# Shaping a minibinder along the edge of an archaeal NFACT domain

The surface covered by this binder combined an exposed strand edge, a patch of aromatic side chains beside it, and a proline-containing loop near a helix bearing acidic residues. It belonged to an NFACT RNA-binding domain-containing protein from Archaea. The binder, an 82-residue miniprotein, laid its fourth strand along that edge, while its second and third strands reached over the loop.

Target sequence: MANFRKFTTSSGKIVLGGKSAENNEKLIKQVNPEETVLHTKAPGSPFANLKGKATKKDIKEAAVFCARYSQDWRDNKKDMIVHYFKGKDIYKNKLMPTGTFGVRKFKEITVKKEDIEKFQGEQK

Starting binder sequence: MFKKLEIKIYLKGGWQIIIGVREFKNDPDHVAMVITLRNKKTGEQQLIVFGYISKEEAEKIIEKILKKAEEFGFYYEIYKEN

In silico complex, binder last:
């Protein structure tokens, strides 16, 4: 089993997070087409995969998790915009190096600094 | 330390290309980059995440994009934060 960051939402859904470019490759390969994937708007973010069927509340919690482990959070400690999209909207061709992915469409959610500060998810 | 680079290119029909780059603190030869193509009128948008790319390769990609923008006469802005 790959060594992803793990977080469980308040509804019991699992969120997996990538730790590196190679780890993100493994994470993206196991995403189901209809599942939610997240990445901060700013560069230097883990990819996160919310397993199973996503509610709006689950997506918000997964977005906080994604932001918490991003470079932009570490540097700025402000409200953050997080992009979210479906597994089926991710693409990768032979010209894209490890850790590079295209996203055909995405939506945005703003996560508050206060929520990121309160985040107490476990990681292994 | 950390440097934020953002380039915004204004295309026709409400389209924009937005290039964001972030340096790694302890890896001076690599950057993270996100390139977004967005339409302000329709809300249509897509992106490419370069999670870990050499600074040299990122600069070449940016140079090619800006050269094309200049060839077509598209206006662009550069924002750099130290």
């Amino acid at each position: 089993m790959a060594n992803f960051r793990k977080f469980t939402t308040s509804s019991g859904k699992i969120v997996l997070g990538g730790k590196s470019a190679e780890n993100n490759e493994k994470l993206i390969k196991q995403v189901n087409p209809e599942e939610t994937v997240l990445h901060t708007k700013a560069p230097g973010s883990p990819f996160a995969n919310l397993k199973g069927k996503a509610t709006k509340k689950d997506i918000k919690e997964a977005a906080v998790f994604c932001a918490r482990y991003s470079q932009d959070w570490r540097d700025n400690k402000k409200d953050m915009i997080v992009h979210y999209f479906k597994g089926k909207d991710i693409y990768k061709n032979k010209l894209m190096p490890t850790g590079t992915f295209g996203v055909r469409k995405f939506k945005e959610i703003t996560v508050k600094k206060e929520d990121i500060e309160k985040f107490q998810g476990e990681q292994k | 330390m950390f440097k934020k680079l953002e380039i915004k290119i204004y295309l026709k029909g409400g389209w924009q290309i937005i290039i964001g780059v972030r340096e790694f603190k302890n890896d001076p030869d690599h950057v993270a980059m996100v390139i977004t193509l967005r339409n302000k009128k329709t809300g249509e948008q897509q992106l490419i995440v370069f999670g870990y790319i050499s600074k040299e390769e990122a600069e070449k990609i940016i140079e090619k994009i800006l050269k094309k923008a200049e060839e077509f006469g598209f206006y662009y802005e550069i924002y750099k934060e130290n």

All structures and outcomes here were computed, with binding judged from a predicted interface and never measured. Each variant was made from the running best, the best design up to that point, and compared with it.

## The sheet facing the target's strand and loop

The first variant combined T36→I and L47→A. Binder T36 had only grazed target F106, while L47 lay against target H83, V103 and F106 and made a backbone hydrogen bond with V103. Introduced into this binder, the pair was a predicted improvement for binding, and both changes were carried forward.

I36 settled against target K41 and H83, and A47 kept the backbone bond while giving up leucine's side-chain contacts. Trimming position 47 may have made room for the greasier isoleucine, though neither change was tested alone.

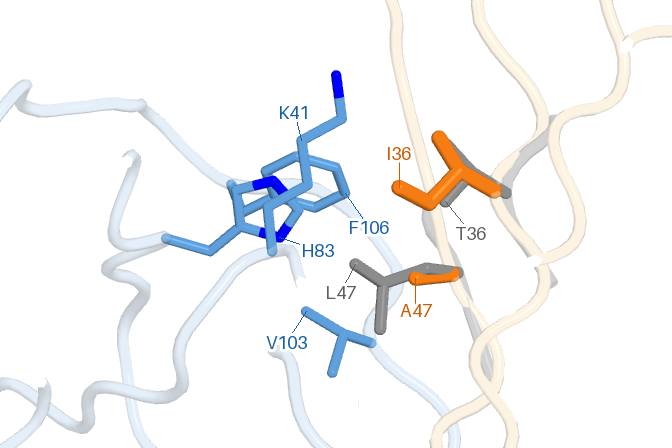
L47→A and T36→I beside target K41, H83, V103 and F106, with old side chains in gray, new ones in orange and target residues in blue. The close-ups each come from a single predicted structure, whose polar contacts are dashed; the text follows the consensus of the predictions, so the two can differ.

Next came M1→Y with Q46→N. Binder M1 had no lasting contact with the target, and Q46 rested against target R104. Carrying both changes, the binder formed a predicted interaction weaker than that of the running best.

Y1 made no lasting contact either, and N46 still reached R104. Elsewhere, binder R22 lost touch with target Q71. The shorter amide may have fitted less well, but the blame could not be assigned to one change.

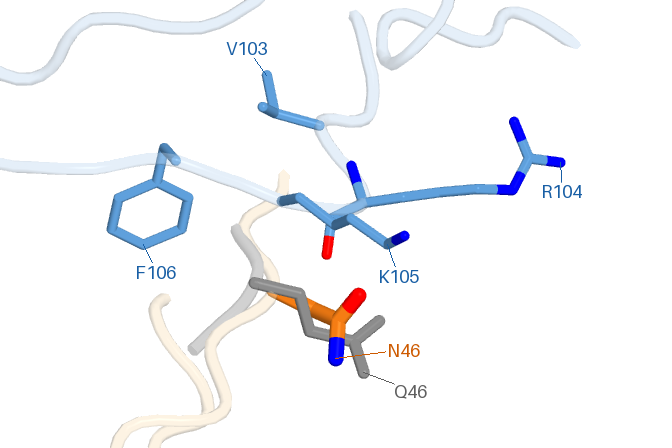
Q46→N near target V103, R104, K105 and F106.

V34→F replaced a small, branched side chain that sat against target P43. Predicted affinity fell far below that of the running best.

The phenylalanine touched more of the target's loop, spanning K41, A42 and P43, but binder I36 lost its contact with target H83. The ring probably crowded a space suited to valine, gaining contacts at a neighbor's expense.

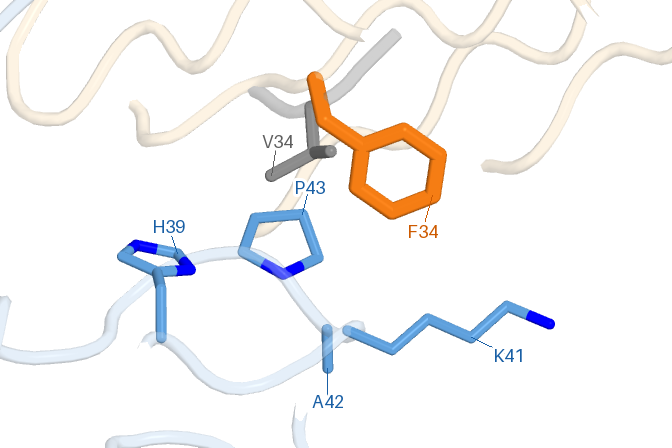
V34→F beside target H39, K41, A42 and P43.

## Along the fourth strand

Binder Q45 lay against target F106 near the start of the fourth strand, and the next variant made the change Q45→F. It was a large setback for predicted binding.

F45 still met F106, while binder R22 no longer nestled against target D72. Pairing aromatic rings can be favorable, but this site may have suited a slimmer, polar side chain.

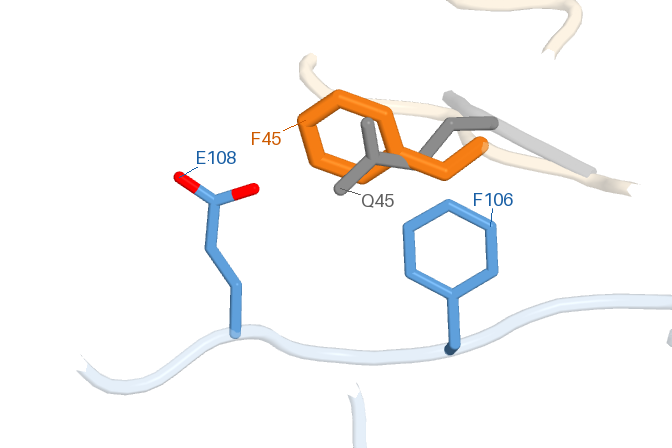
Q45→F near target F106 and E108.

V34→T and A47→Y were then tried together. Binder V34 touched target P43, and A47 was held by its backbone bond to target V103. With these changes, the modelled interaction was weaker than that of the running best.

T34 stayed on P43. Y47 kept the backbone bond, hydrogen-bonded to target H83, and pressed against H83, F85, V103 and F106. Yet binder I36 lost H83, suggesting that the tyrosine competed for its space. The polar group added at position 34 could also have contributed.

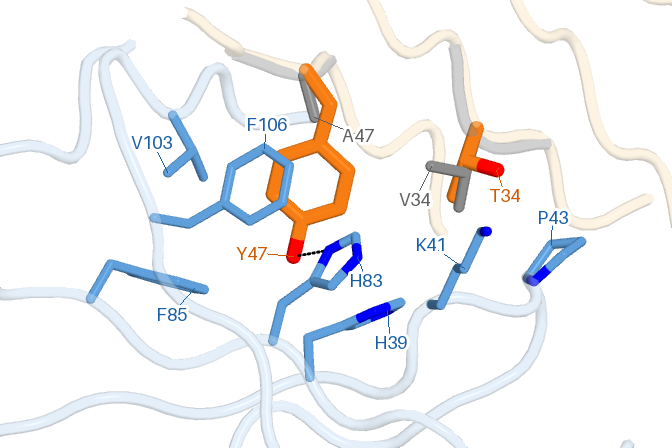
A47→Y and V34→T among target H39, K41, P43, H83, F85, V103 and F106.

A47→R changed that same backbone-bonded alanine on its own. Computed affinity declined from the running best.

The arginine hydrogen-bonded to target H39, H83 and the backbone of T40, lay against H83, V103 and F106, and preserved the strand pairing. Once more, binder I36 lost H83. Leucine, tyrosine and arginine had each touched H83 in designs that ranked below the I36 and A47 combination, which suggested that the histidine was better approached from position 36.

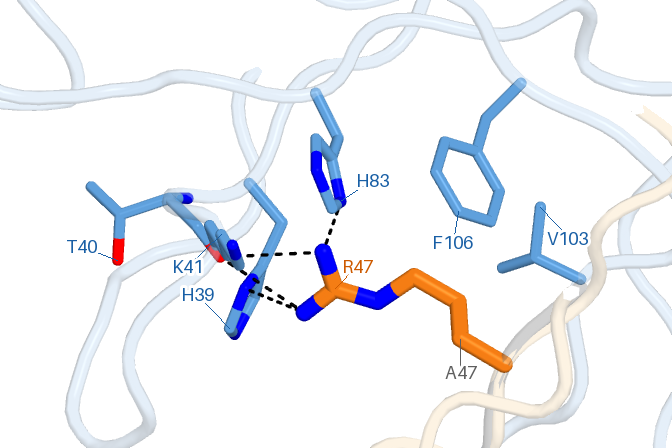
A47→R among target H39, T40, K41, H83, V103 and F106.

The following variant paired V21→I with Q46→L. Binder V21 only brushed target P43, and Q46 lay against target R104. Together, the changes were a large predicted setback for binding.

Both new residues kept the same partners, so the contacts did not explain the drop. Glutamine's length and polar tip may have suited the arginine, although position 46 was never changed alone.

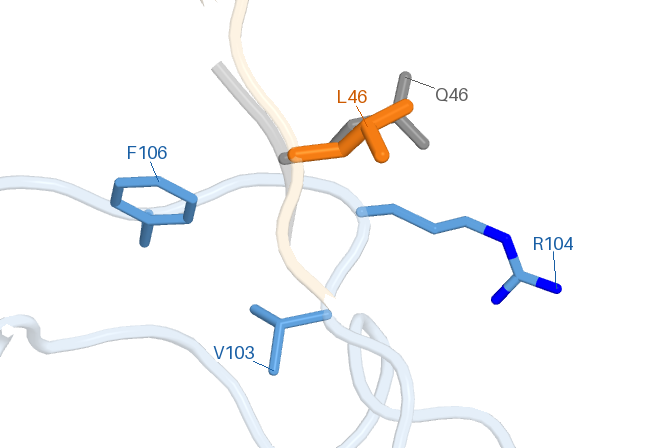
Q46→L near target V103, R104 and F106.

Q45→Y returned to the binder glutamine beside target F106. Carrying it, the binder was predicted to interact far more weakly than the running best.

Y45 still touched F106, and the contacts offered no clear cause. With phenylalanine faring similarly, a bulky ring seemed a poor fit here, with or without a hydroxyl.

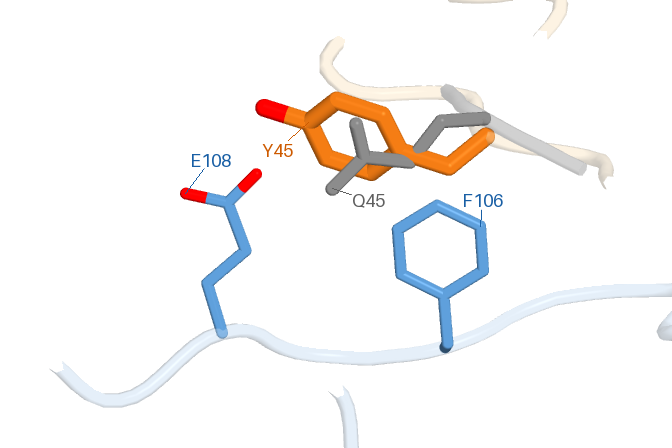
Q45→Y near target F106 and E108.

At the strand's other end, F50→L and Y52→Q replaced aromatic binder residues that covered target T100 and A21, respectively. Expected affinity declined from the running best.

L50 and Q52 retained those partners. Broad rings may have covered these small target residues more fully, but the effects of the changes could not be separated.

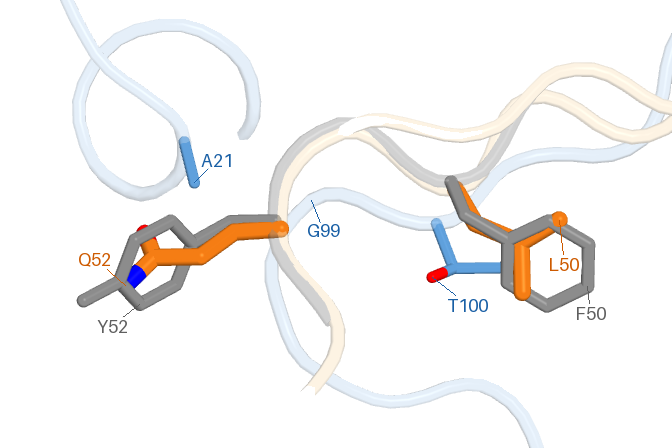
Y52→Q and F50→L near target A21, G99 and T100.

F24→H arrived together with Q45→E. Binder F24 skimmed target Q71, while Q45 lay against target F106. Introduced into this binder, the pair was a large setback for modelled binding.

H24 still only skimmed Q71. E45 kept the F106 contact but placed a negative charge close to target E108. Repulsion was a plausible cause, though the histidine could not be ruled out.

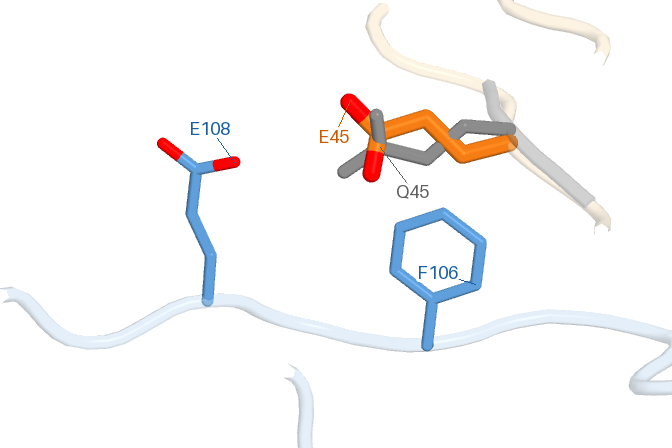
Q45→E near target F106 and E108.

## Around target F47 and G99

Just beyond the fourth strand, binder G51 made a backbone hydrogen bond with target G99, and G51→T gave it a side chain. The resulting interaction was predicted to be stronger than that of the running best, and the change was kept.

T51 preserved the backbone bond, added a side-chain hydrogen bond to the backbone of G99, and tucked against target F47 and G99. Threonine appeared to fill vacant space, offering a methyl group for packing and a hydroxyl for bonding.

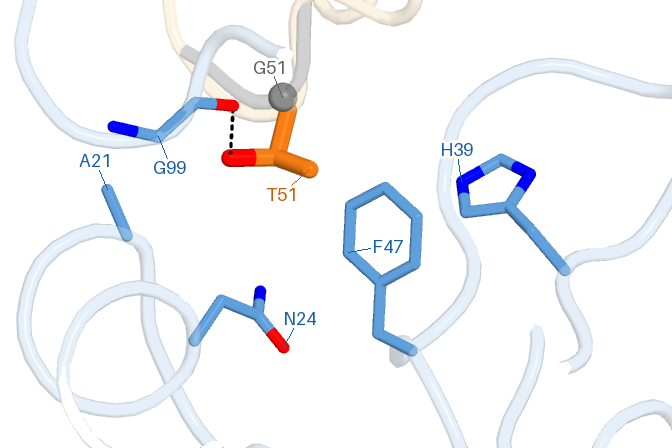
G51→T among target A21, N24, H39, F47 and G99.

V49→T altered a binder residue that rested on target H39 and F47 and paired with the backbone of target F101. Predicted affinity showed a steep decline from the running best.

T49 kept all of these contacts, although binder A47 lost a contact it had by then made with target F106. Threonine is shaped much like valine, so the likely cost was putting a hydroxyl against the aromatic patch without a new hydrogen-bond partner.

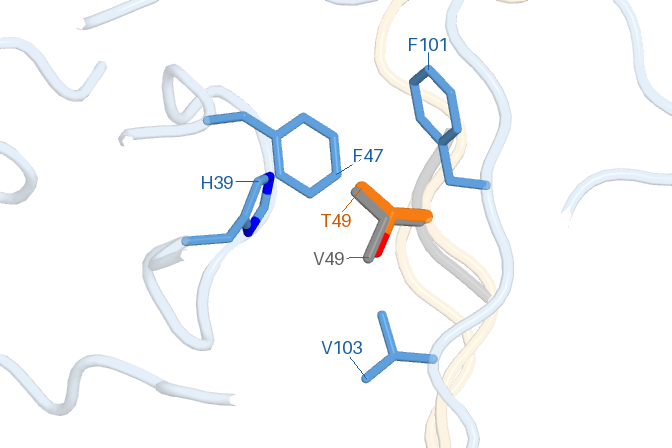
V49→T beside target H39, F47, F101 and V103.

## Across the loop, helix and strand edge

One variant combined R22→Q, F24→Y, A32→L and I48→N. Binder R22 touched target P43, Q71 and D72 and formed salt bridges with D72 and D75. F24 by now lay against target Q71, and A32 against P43, while I48 lightly brushed target Y91, M96 and T100 through G102. The set was a large setback for predicted binding.

The variant could not be placed reliably on the target, so its new contacts were unknown. Lost salt bridges, crowding at P43 or a polar residue at position 48 could each have played a part.

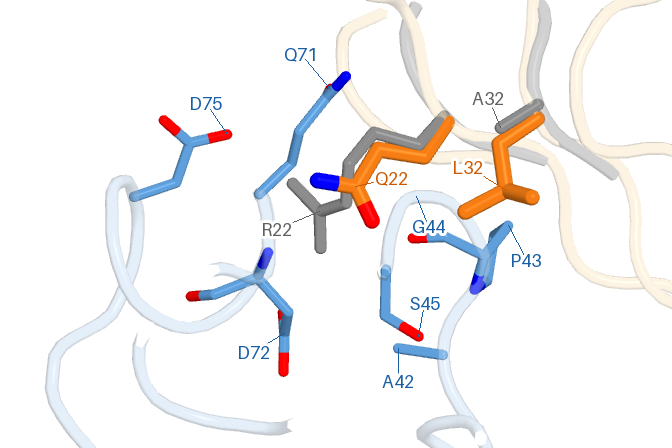
R22→Q and A32→L, with the variant laid onto the earlier design's pose, near target P43, Q71, D72 and D75.

Another set comprised I18→L, E23→A, Q45→N and V49→I. Binder I18 had no persistent target contact, E23 grazed target Q71, and Q45 touched target F106. V49 sat on target H39 and F47, backbone-bonded to F101. Carrying the set, the binder formed a stronger modelled interaction than the running best, and all four changes went forward.

L18 brushed target K41, the backbone of A23 hydrogen-bonded to Q71, and N45 bonded to the backbone of F106 while still touching that residue. I49 kept valine's partners. Binder I36 gained contact with F106, whereas R22 lost its packing against target Q71 and D72 and its salt bridge to D75. The new hydrogen bonds and a fuller nonpolar side chain at position 49 may have outweighed those losses, but no change could be credited alone.

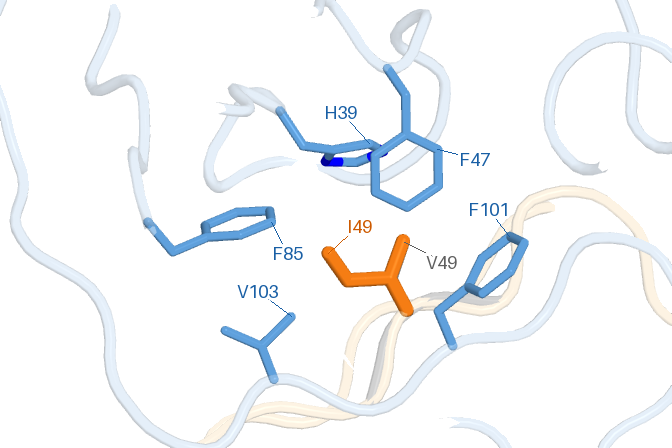
V49→I beside target H39, F47, F85, F101 and V103.

V34→A, N45→L, I49→L and Y52→E then came together. Binder V34 touched target P43, N45 bonded to the backbone of target F106, I49 rested on target H39 and F47, and Y52 covered target A21. Computed affinity dropped sharply from the running best.

A34 only grazed target K41 and P43. L45 touched F106 and E108 but lost the hydrogen bond, L49 additionally reached V103, and E52 stayed on A21. Binder K3 gained contact with target D75, and T51 with target A21 and N24, but I36 lost K41, H83 and F106. The binder may have shifted at the expense of its central packing, though no single cause was isolated.

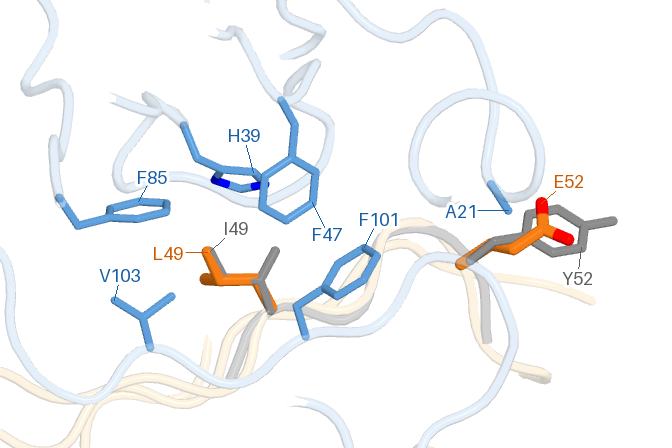
I49→L and Y52→E near target A21, H39, F47, F85, F101 and V103.

A23→N enlarged the binder residue whose backbone bonded to target Q71. It was a neutral change for predicted binding, and alanine was retained.

N23 kept that bond, and binder K3 picked up a contact with target D75. A bond made through the backbone probably depended little on which of these side chains was present.

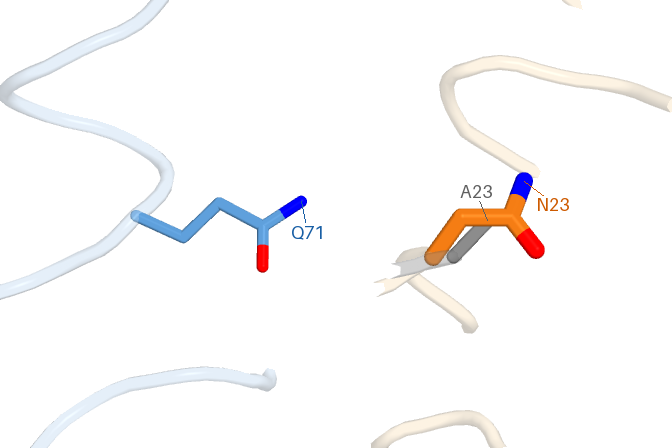
A23→N beside target Q71.

## The assembled interface

The best design overall carried I18→L, E23→A, T36→I, Q45→N, L47→A, V49→I and G51→T. It ranked far above the start in predicted binding, with a confidently modelled interface.

Final binder sequence: MFKKLEIKIYLKGGWQILIGVRAFKNDPDHVAMVIILRNKKTGENQAIIFTYISKEEAEKIIEKILKKAEEFGFYYEIYKEN

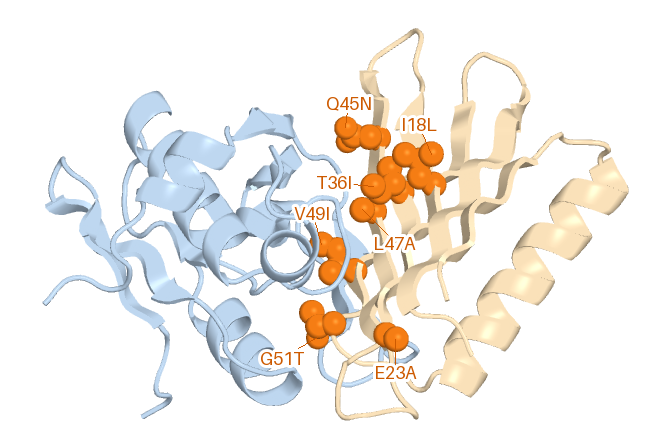
The whole final complex, with the target in pale blue, the binder in pale orange and side chains that differ from the start as orange spheres.

## What this target wants from a binder

The predictions favored a strand whose backbone paired with target V103, F101 and G99 through binder positions 47, 49 and 51. Position 47 did best as alanine, with isoleucine at 36 covering target K41, H83 and F106. Position 49 suited a branched, nonpolar valine or isoleucine against target H39 and F47, and position 51 suited threonine, which could both pack and hydrogen-bond.

Around that core, the favored designs had a neutral amide at binder position 45 beside target F106, valine at 34 against target P43, and arginine at 22 bridging to target D72. They also kept Q46, F50 and Y52. The evidence for these three and for R22 came only from combined changes.

The predictions argued against aromatic rings at binder positions 34 and 45, bulky side chains at 47, a hydroxyl at 49 and, less certainly, a negative charge near target E108. Extra contacts were a poor guide on their own, especially when they came at the cost of binder I36's contact with target H83.